Remodelling a nanobody against a DUF3006 protein

A leucine on a strand of the target lay at the centre of this binding site, where all three complementarity-determining regions (CDRs) of the starting binder converged. The target was a DUF3006 domain-containing protein from Bacillota, possibly just one domain of it, and the binder was a nanobody of 126 residues. All structures were predicted, and each effect came from a computed assessment of the interface rather than a measurement.

Target sequence: MMESAVIDRIVDGRIAVLLVGEKQEQFLFPLEDLPKGAKEGSWLLVRIEEKKLLAAKLDEAKLAEAKKRIEAKLDRLRRRGRD

Starting nanobody: QVQLVESGGGLVQAGGSLRLSCAVSGRIYGNLIMGWFRQAPGKEREFVAGILWNGPYSYVADSAKGRFTISRDNAKNSVYLQMDSLKPEDTALYYCAATILRGAFRLGEADDYDYWGQGTQVTVSS

Co-folded model of the target and the binder:
Amino acid sequence: MMESAVIDRIVDGRIAVLLVGEKQEQFLFPLEDLPKGAKEGSWLLVRIEEKKLLAAKLDEAKLAEAKKRIEAKLDRLRRRGRD
Amino acid sequence: QVQLVESGGGLVQAGGSLRLSCAVSGRIYGNLIMGWFRQAPGKEREFVAGILWNGPYSYVADSAKGRFTISRDNAKNSVYLQMDSLKPEDTALYYCAATILRGAFRLGEADDYDYWGQGTQVTVSS
Repeated sequence: MMESAVIDRIVDGRIAVLLVGEKQEQFLFPLEDLPKGAKEGSWLLVRIEEKKLLAAKLDEAKLAEAKKRIEAKLDRLRRRGRD
Repeated sequence: QVQLVESGGGLVQAGGSLRLSCAVSGRIYGNLIMGWFRQAPGKEREFVAGILWNGPYSYVADSAKGRFTISRDNAKNSVYLQMDSLKPEDTALYYCAATILRGAFRLGEADDYDYWGQGTQVTVSS
């Protein structure tokens, strides 16, 4: 039961504020509990039970989709900007 | 090891203002998180606002956004809830709550908070 989450903010390099699940519930975590490379705006797949982070990983699929959308937008802008 | 005492509740007319105070005593350190919850008759406890004791983070629930402000004064060991533009729907028993951050913590979930005050009544007349 992994849930989608995004890091909304990192406070003082110590505490990560995540928006978790469809309801975008605010969770706070010690930053050290999160995967290496996690930063503001990172998408994660998390499993949380009883105030414990049982699993967390970067959501590479969401990162890849975001990159594709940005590249498509840039291609459209480059074509229009020639005119 | 943390004790919380609320004050500042009372009767106020709709549109009015109140400031609630939460005096914090005991072992107060680093990753302490403070929150305000409220409970109206026949309803479950509802998160109102939360704040970090040390660090620039606070959050106000959508139902109170723009009307309520949470703040703290670490020198006075106190957290405040400034309540403006009060409505009859704000009538409730207001609780101060706290916990020390360890692992995952749901800001808006009462069950994640370890320490509670006894509450202060706010009554908003129409």

Residues are numbered sequentially along each chain, not by an antibody scheme. The central leucine was target L28. On one side, CDR2 covered target V11, I15 and V17, while CDR1 and CDR2 both reached target R14. On the other, CDR3 formed backbone hydrogen bonds with target Q26 and L28 and extended to K51 in a target loop. Each step was made on the best design so far.

Step 1. The A104P variant's predicted affinity was higher than that of the starting design. In CDR3, the alanine had rested against target F29 and K51 and shared a backbone hydrogen bond with K51. Proline, which has no amide hydrogen, gave up that bond but kept both neighbours and added target F27, I48, K52 and L53. Its ring probably filled this largely hydrophobic patch well enough to outweigh the lost bond. A104P was carried forward.

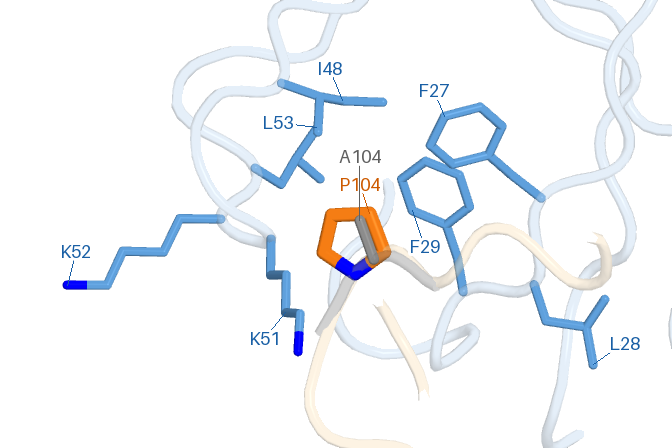
A104P among target F27, F29, I48, K51, K52 and L53, with the old side chain gray, the new one orange and target residues blue. Throughout, dashed lines are the polar contacts of just the one model drawn; the description keeps to bonds found in a majority of the models.

Step 2. After G55A and G103D, the binder was predicted to hold the target far more loosely than the best design so far. G55 in CDR2 had grazed target V11 and D12, and G103 in CDR3 had grazed target L28, F29, P30, D33 and K51. The variant could not be placed reliably on the target. An aspartate near target D33 might suffer crowding or charge repulsion, but this step could not separate the two replacements. Both were discarded.

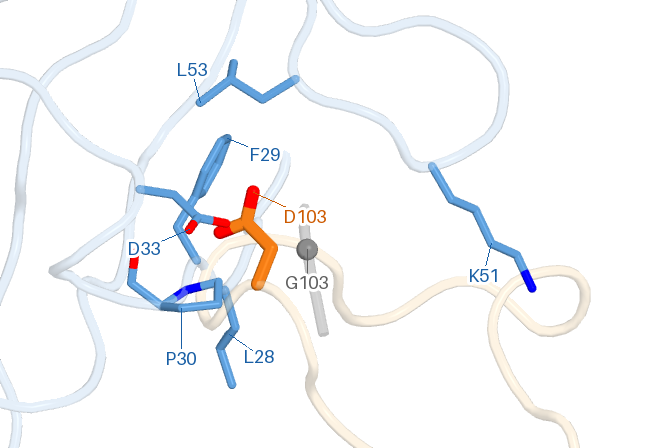
G103D laid onto the earlier design's pose, near target F29, P30, D33 and K51.

Step 3. The binder with D112I was a much weaker predicted hit than the best design so far. Isoleucine lay against target K51, as this CDR3 aspartate had, but offered no complementary charge. Salt bridges appeared from binder R106 to target E25 and from binder D111 to target K51, while binder L107 lost its backbone bond to target Q26, and binder I33 and P56 lost packing. The replacement seemed to disturb the interface well beyond its own position, and it was dropped.

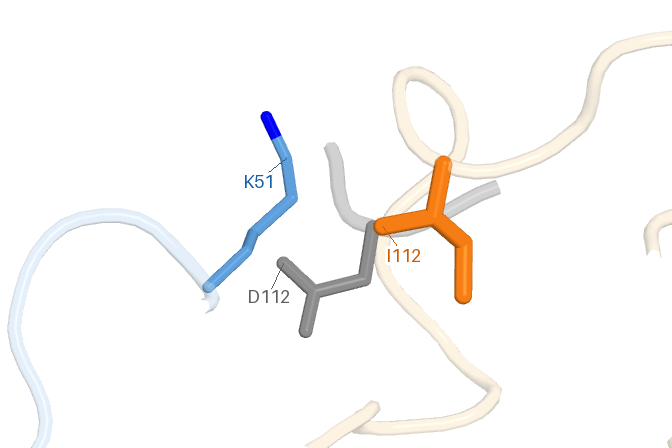
D112I beside target K51.

Step 4. The Y57E variant's computed affinity was lower than that of the best design so far. This CDR2 tyrosine had spread across target R9, V11, V17 and L28 and hydrogen-bonded to Q26. Glutamate formed a salt bridge with R9 and still met V11, but let go of the rest, and binder I33, L52 and P56 also lost packing. An ion pair was apparently poor compensation for an aromatic ring over hydrophobic side chains. Tyrosine stayed.

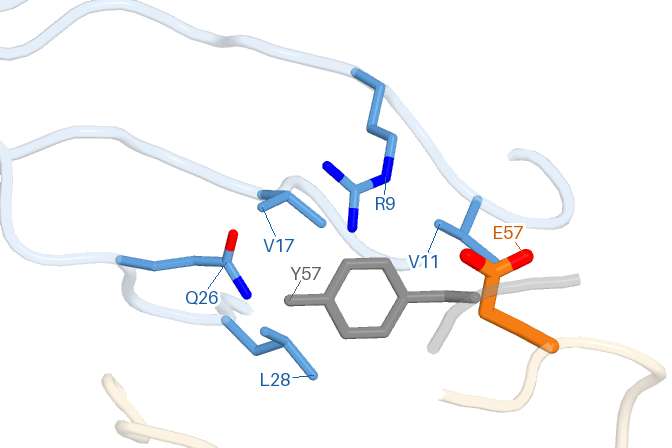
Y57E with target R9, V11, V17, Q26 and L28.

Step 5. After D112S, the modelled binder held on more loosely than the best design so far. Where aspartate had pressed against target K51, serine only brushed it. Binder P104 also lost contact with target F27, although binder R106 gained a salt bridge with target E25. The small neutral side chain probably offered the lysine too little, and the replacement was rejected.

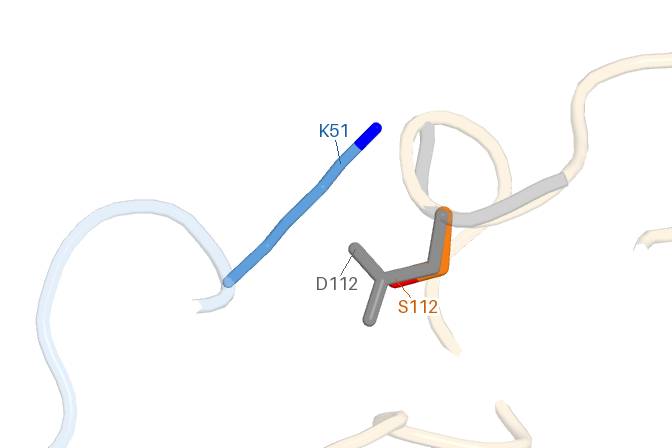
D112S next to target K51.

Step 6. The binder with R106N was a stronger predicted hit than the best design so far. The CDR3 arginine had lain along target E25 and F27, whereas asparagine met only F27. Packing was also lost between binder P104 and target F27, and between binder F105 and target L28. These losses did not explain the improvement. R106N was carried forward with A104P.

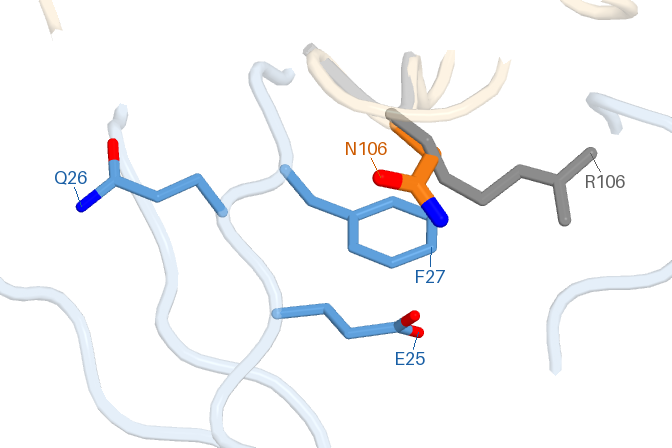
R106N alongside target E25, Q26 and F27.

Step 7. For the N31G variant, predicted affinity fell below that of the best design so far. The CDR1 asparagine had by now only a glancing contact with target R14, and glycine made no consistent contact at all. Either that light touch mattered or glycine made the loop more flexible and so more costly to order. N31 was retained.

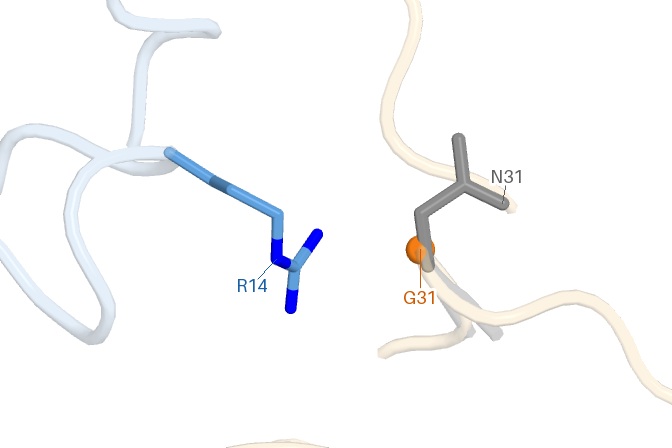
N31G near target R14.

Step 8. After G103A, the binder's computed hold was far looser than that of the best design so far. Glycine had skimmed target L28, F29, P30 and D33, while alanine skimmed P30 and K51. New contacts from binder L52 to target L28 and from binder D111 to target K51 did not compensate. So large a cost for a methyl group suggested that the loop needed glycine's small size or unusual backbone angles, in agreement with step 2. Glycine stayed.

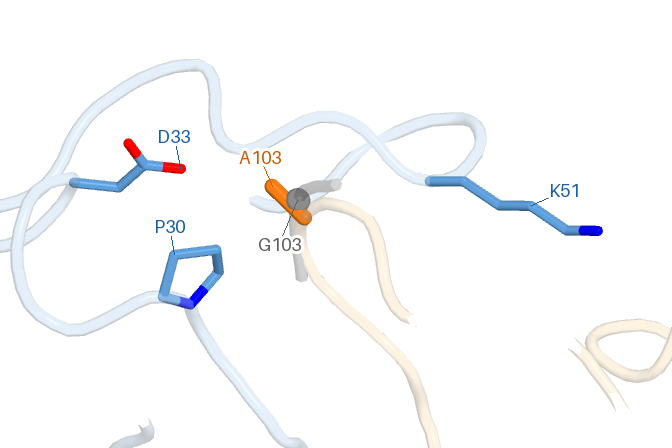
G103A with target P30, D33 and K51.

Step 9. The binder with L101V and P104Y was a far weaker predicted hit than the best design so far. In CDR3, L101 had covered target I15, L28 and P30, and P104 had nestled among target F29, I48, K51, K52 and L53. The variant had no dependable bound arrangement. Valine may have been too short, or tyrosine too bulky, but neither was tested alone. Neither was kept.

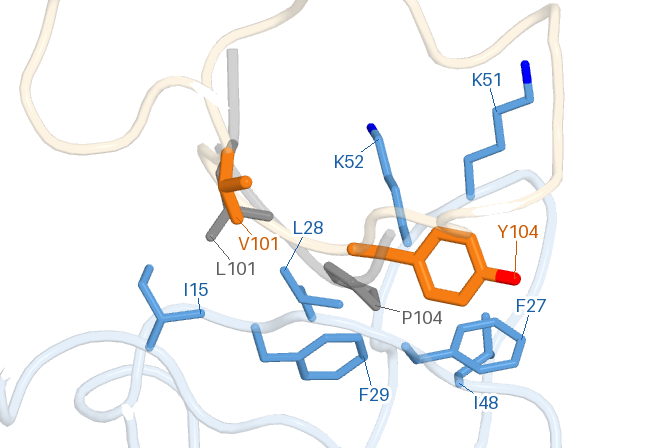
L101V and P104Y with target I15, F27, L28, F29, I48, K51 and K52.

Step 10. The Y57W variant's modelled affinity was higher than that of the best design so far. Tyrosine had contacted target R9, V17 and L28 and hydrogen-bonded to Q26. Tryptophan left the polar partners and covered target V11, V17 and L28, while binder F105 regained its packing against L28. The broader ring plausibly suited this hydrophobic patch, at least in this design. Y57W joined A104P and R106N.

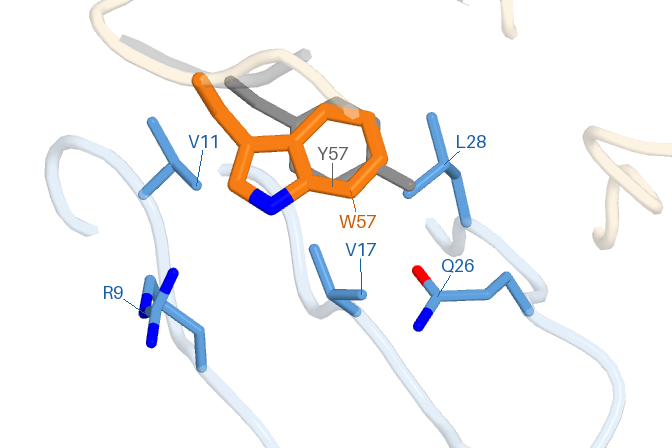
Y57W over target R9, V11, V17, Q26 and L28.

Step 11. After F105M, the binder was expected to hold on about as tightly as the best design so far. Methionine preserved both the backbone hydrogen bond and the packing of this CDR3 position with target L28, so an aromatic ring seemed unnecessary here. New hydrogen bonds from binder T99 to target K51 and from binder N106 to target E25 brought no net benefit. Phenylalanine remained.

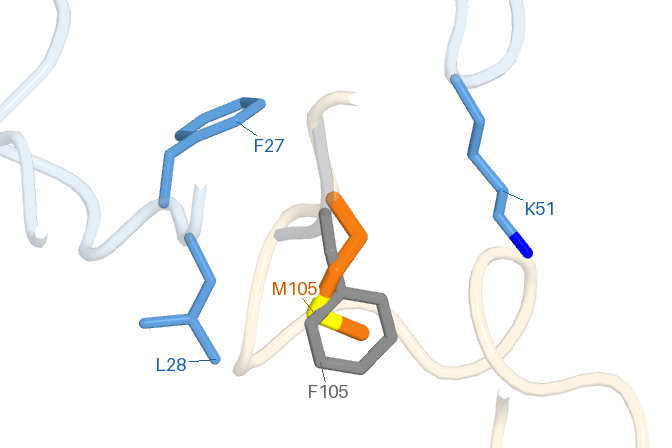
F105M beside target F27, L28 and K51.

Step 12. The binder with G55A alone was predicted to be a hit comparable to the best design so far. Like glycine, alanine lightly touched target V11, D12 and R14. Binder N31 gained a hydrogen bond to target R14, and binder P56 met target D12. This tolerance pointed to G103D as the likelier source of the loss in step 2, although the surrounding design had since changed. G55A was not adopted.

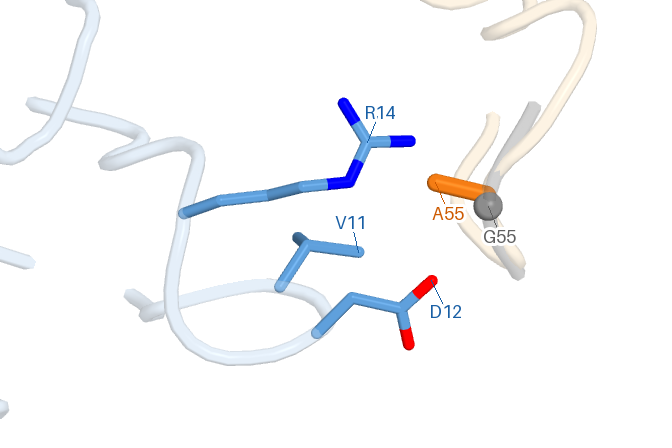
G55A near target V11, D12 and R14.

Step 13. The N54R variant's computed affinity was about the same as that of the best design so far. The CDR2 asparagine had been linked to target R14 by a backbone hydrogen bond, whereas arginine made only marginal contact. That bond seemed to contribute little, and the added positive charge carried no evident penalty. N54 was left in place.

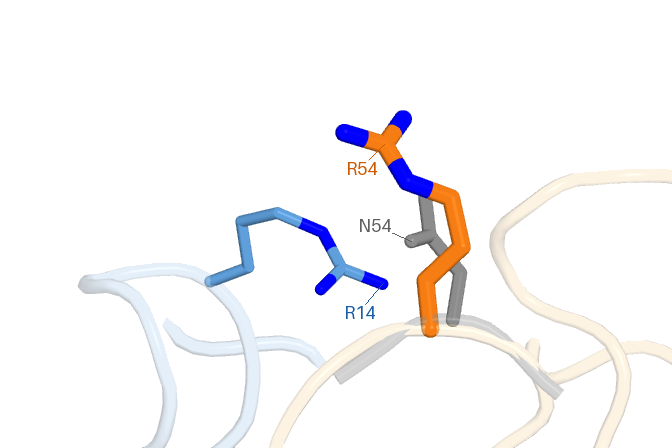
N54R next to target R14.

Step 14. After D112L, the predicted hold was much looser than that of the best design so far. Aspartate had leaned on target K51, but leucine scarcely reached K51 and K52. Binder E109 formed a salt bridge with K51, while binder P104 came away from target I48, K51 and K52. As with isoleucine, a branched aliphatic side chain here appeared to unsettle other contacts. The replacement was discarded.

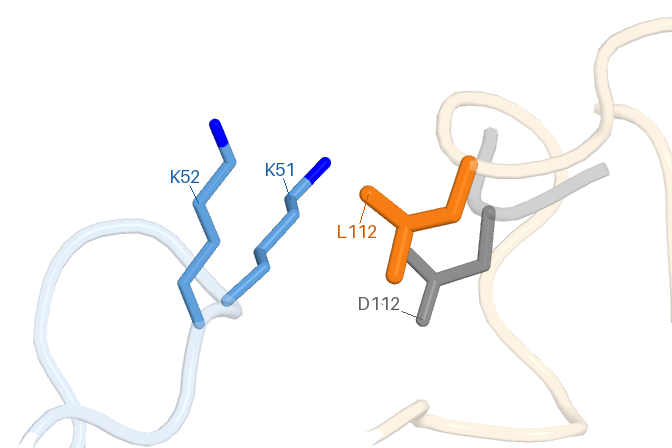
D112L with target K51 and K52.

Step 15. The binder with R102K and D112W was a stronger computed hit than the best design so far. At CDR3 position 102, lysine grazed target P30 and D33 just as arginine had. Tryptophan kept the contact with target K51 and extended to target F27. Binder N31 and D111 gained hydrogen bonds to target R14 and K51, respectively. Against this, binder D114 lost its salt bridge with K51, binder P104 and F105 lost some packing, and binder E109 approached the like-charged target E25. A flat ring spanning F27 and K51 may have supplied what isoleucine, leucine and serine could not, but the gain could be credited only to the pair. Both were carried forward.

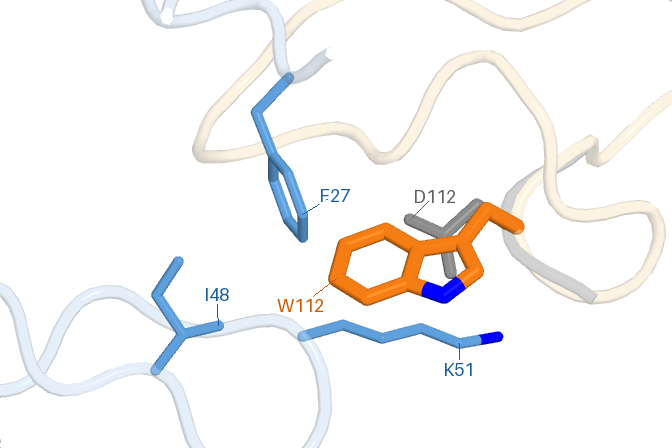
D112W among target F27, I48 and K51.

Step 16. With G30Q and N54Q, predicted affinity roughly matched that of the best design so far. In CDR1, glutamine at position 30 only brushed target R14, as glycine had. Glutamine at position 54 preserved the backbone hydrogen bond to R14. Binder N31 lost its bond to that arginine, while binder F105 regained packing against target L28. This edge of the site again seemed tolerant of longer polar side chains, and neither replacement was kept.

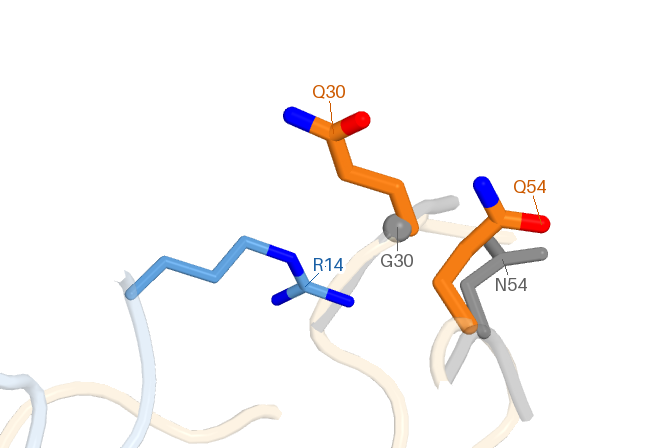
G30Q and N54Q around target R14.

Step 17. After N106V, the modelled binder held the target far more loosely than the best design so far. Valine touched target E25 as well as F27, which asparagine had already met. Binder W57 and P104 gained contacts, but binder P56 lost packing against target V11, as did binder L107 against target Q26. This exchange did not account for so large a drop. Possibly the position preferred a polar side chain beside the glutamate. Asparagine stayed.

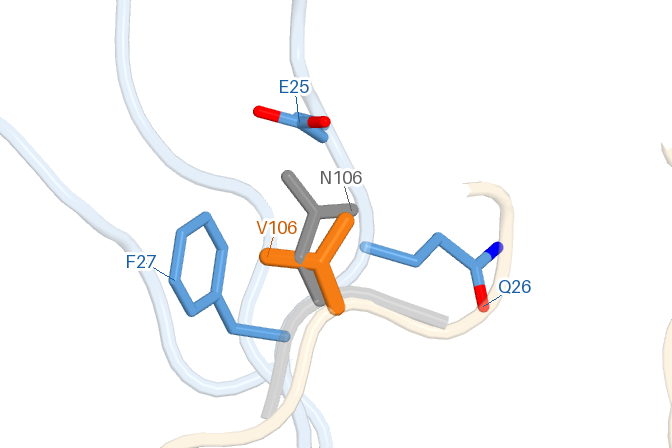
N106V alongside target E25, Q26 and F27.

Step 18. The binder with L101R was a much weaker predicted hit than the best design so far. Leucine had fitted against target I15, L28 and P30, and with arginine no trustworthy complex emerged. A long charged side chain probably could not settle on that nonpolar surface. Together with step 9, this was consistent with a need for leucine's shape as well as its hydrophobicity. L101 was retained.

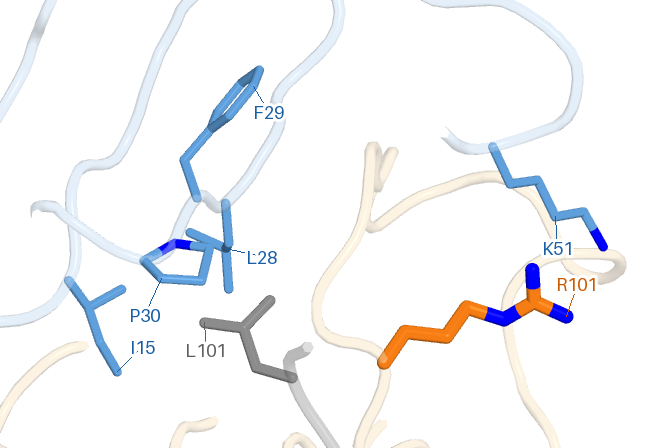
L101R laid onto the earlier design's pose, near target I15, L28, F29 and P30.

Step 19. The W57Y variant's computed affinity was about equal to that of the best design so far. The restored tyrosine covered target V11, V17 and L28 as tryptophan had, and added packing and a hydrogen bond with target Q26. Tryptophan's advantage in step 10 may therefore have depended on the rest of the design, with either ring adequate here. Tryptophan remained.

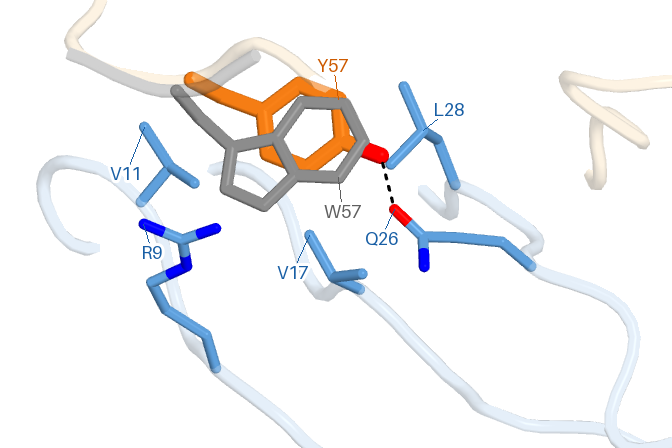
W57Y with target R9, V11, V17, Q26 and L28.

The best design overall was the one from step 15, carrying Y57W, R102K, A104P, R106N and D112W. It was predicted to bind far better than the starting nanobody, and its interface was modelled with confidence.

Final nanobody: QVQLVESGGGLVQAGGSLRLSCAVSGRIYGNLIMGWFRQAPGKEREFVAGILWNGPWSYVADSAKGRFTISRDNAKNSVYLQMDSLKPEDTALYYCAATILKGPFNLGEADWYDYWGQGTQVTVSS

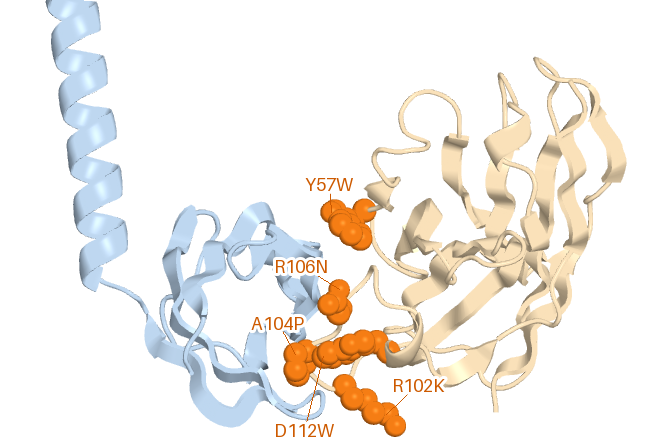
The whole final complex, with the target pale blue, the binder pale orange and the side chains that differ from the start as orange spheres.

For this target, the predictions favored a binder that paired its CDR3 backbone, at positions 105 and 107, with target L28 and Q26, and covered the hydrophobic surface on both sides of that strand. This meant an aromatic ring at binder position 57 over target V11, V17 and L28, leucine at 101 against target I15, L28 and P30, and proline at 104 among target F29, I48, K52 and L53. They also favored glycine at binder position 103, asparagine at 106 beside target F27, and tryptophan at 112 across target F27 and K51, the last tested only together with lysine at 102.

Binder positions 30, 54, 55 and 105 tolerated the replacements tried. The predictions argued against glutamate at 57, arginine at 101, glycine at 31, an added side chain at 103, valine at 106, and serine or a branched aliphatic residue at 112. New salt bridges appeared in several variants with weaker predicted binding, so they seemed a poor trade for well-fitted hydrophobic packing.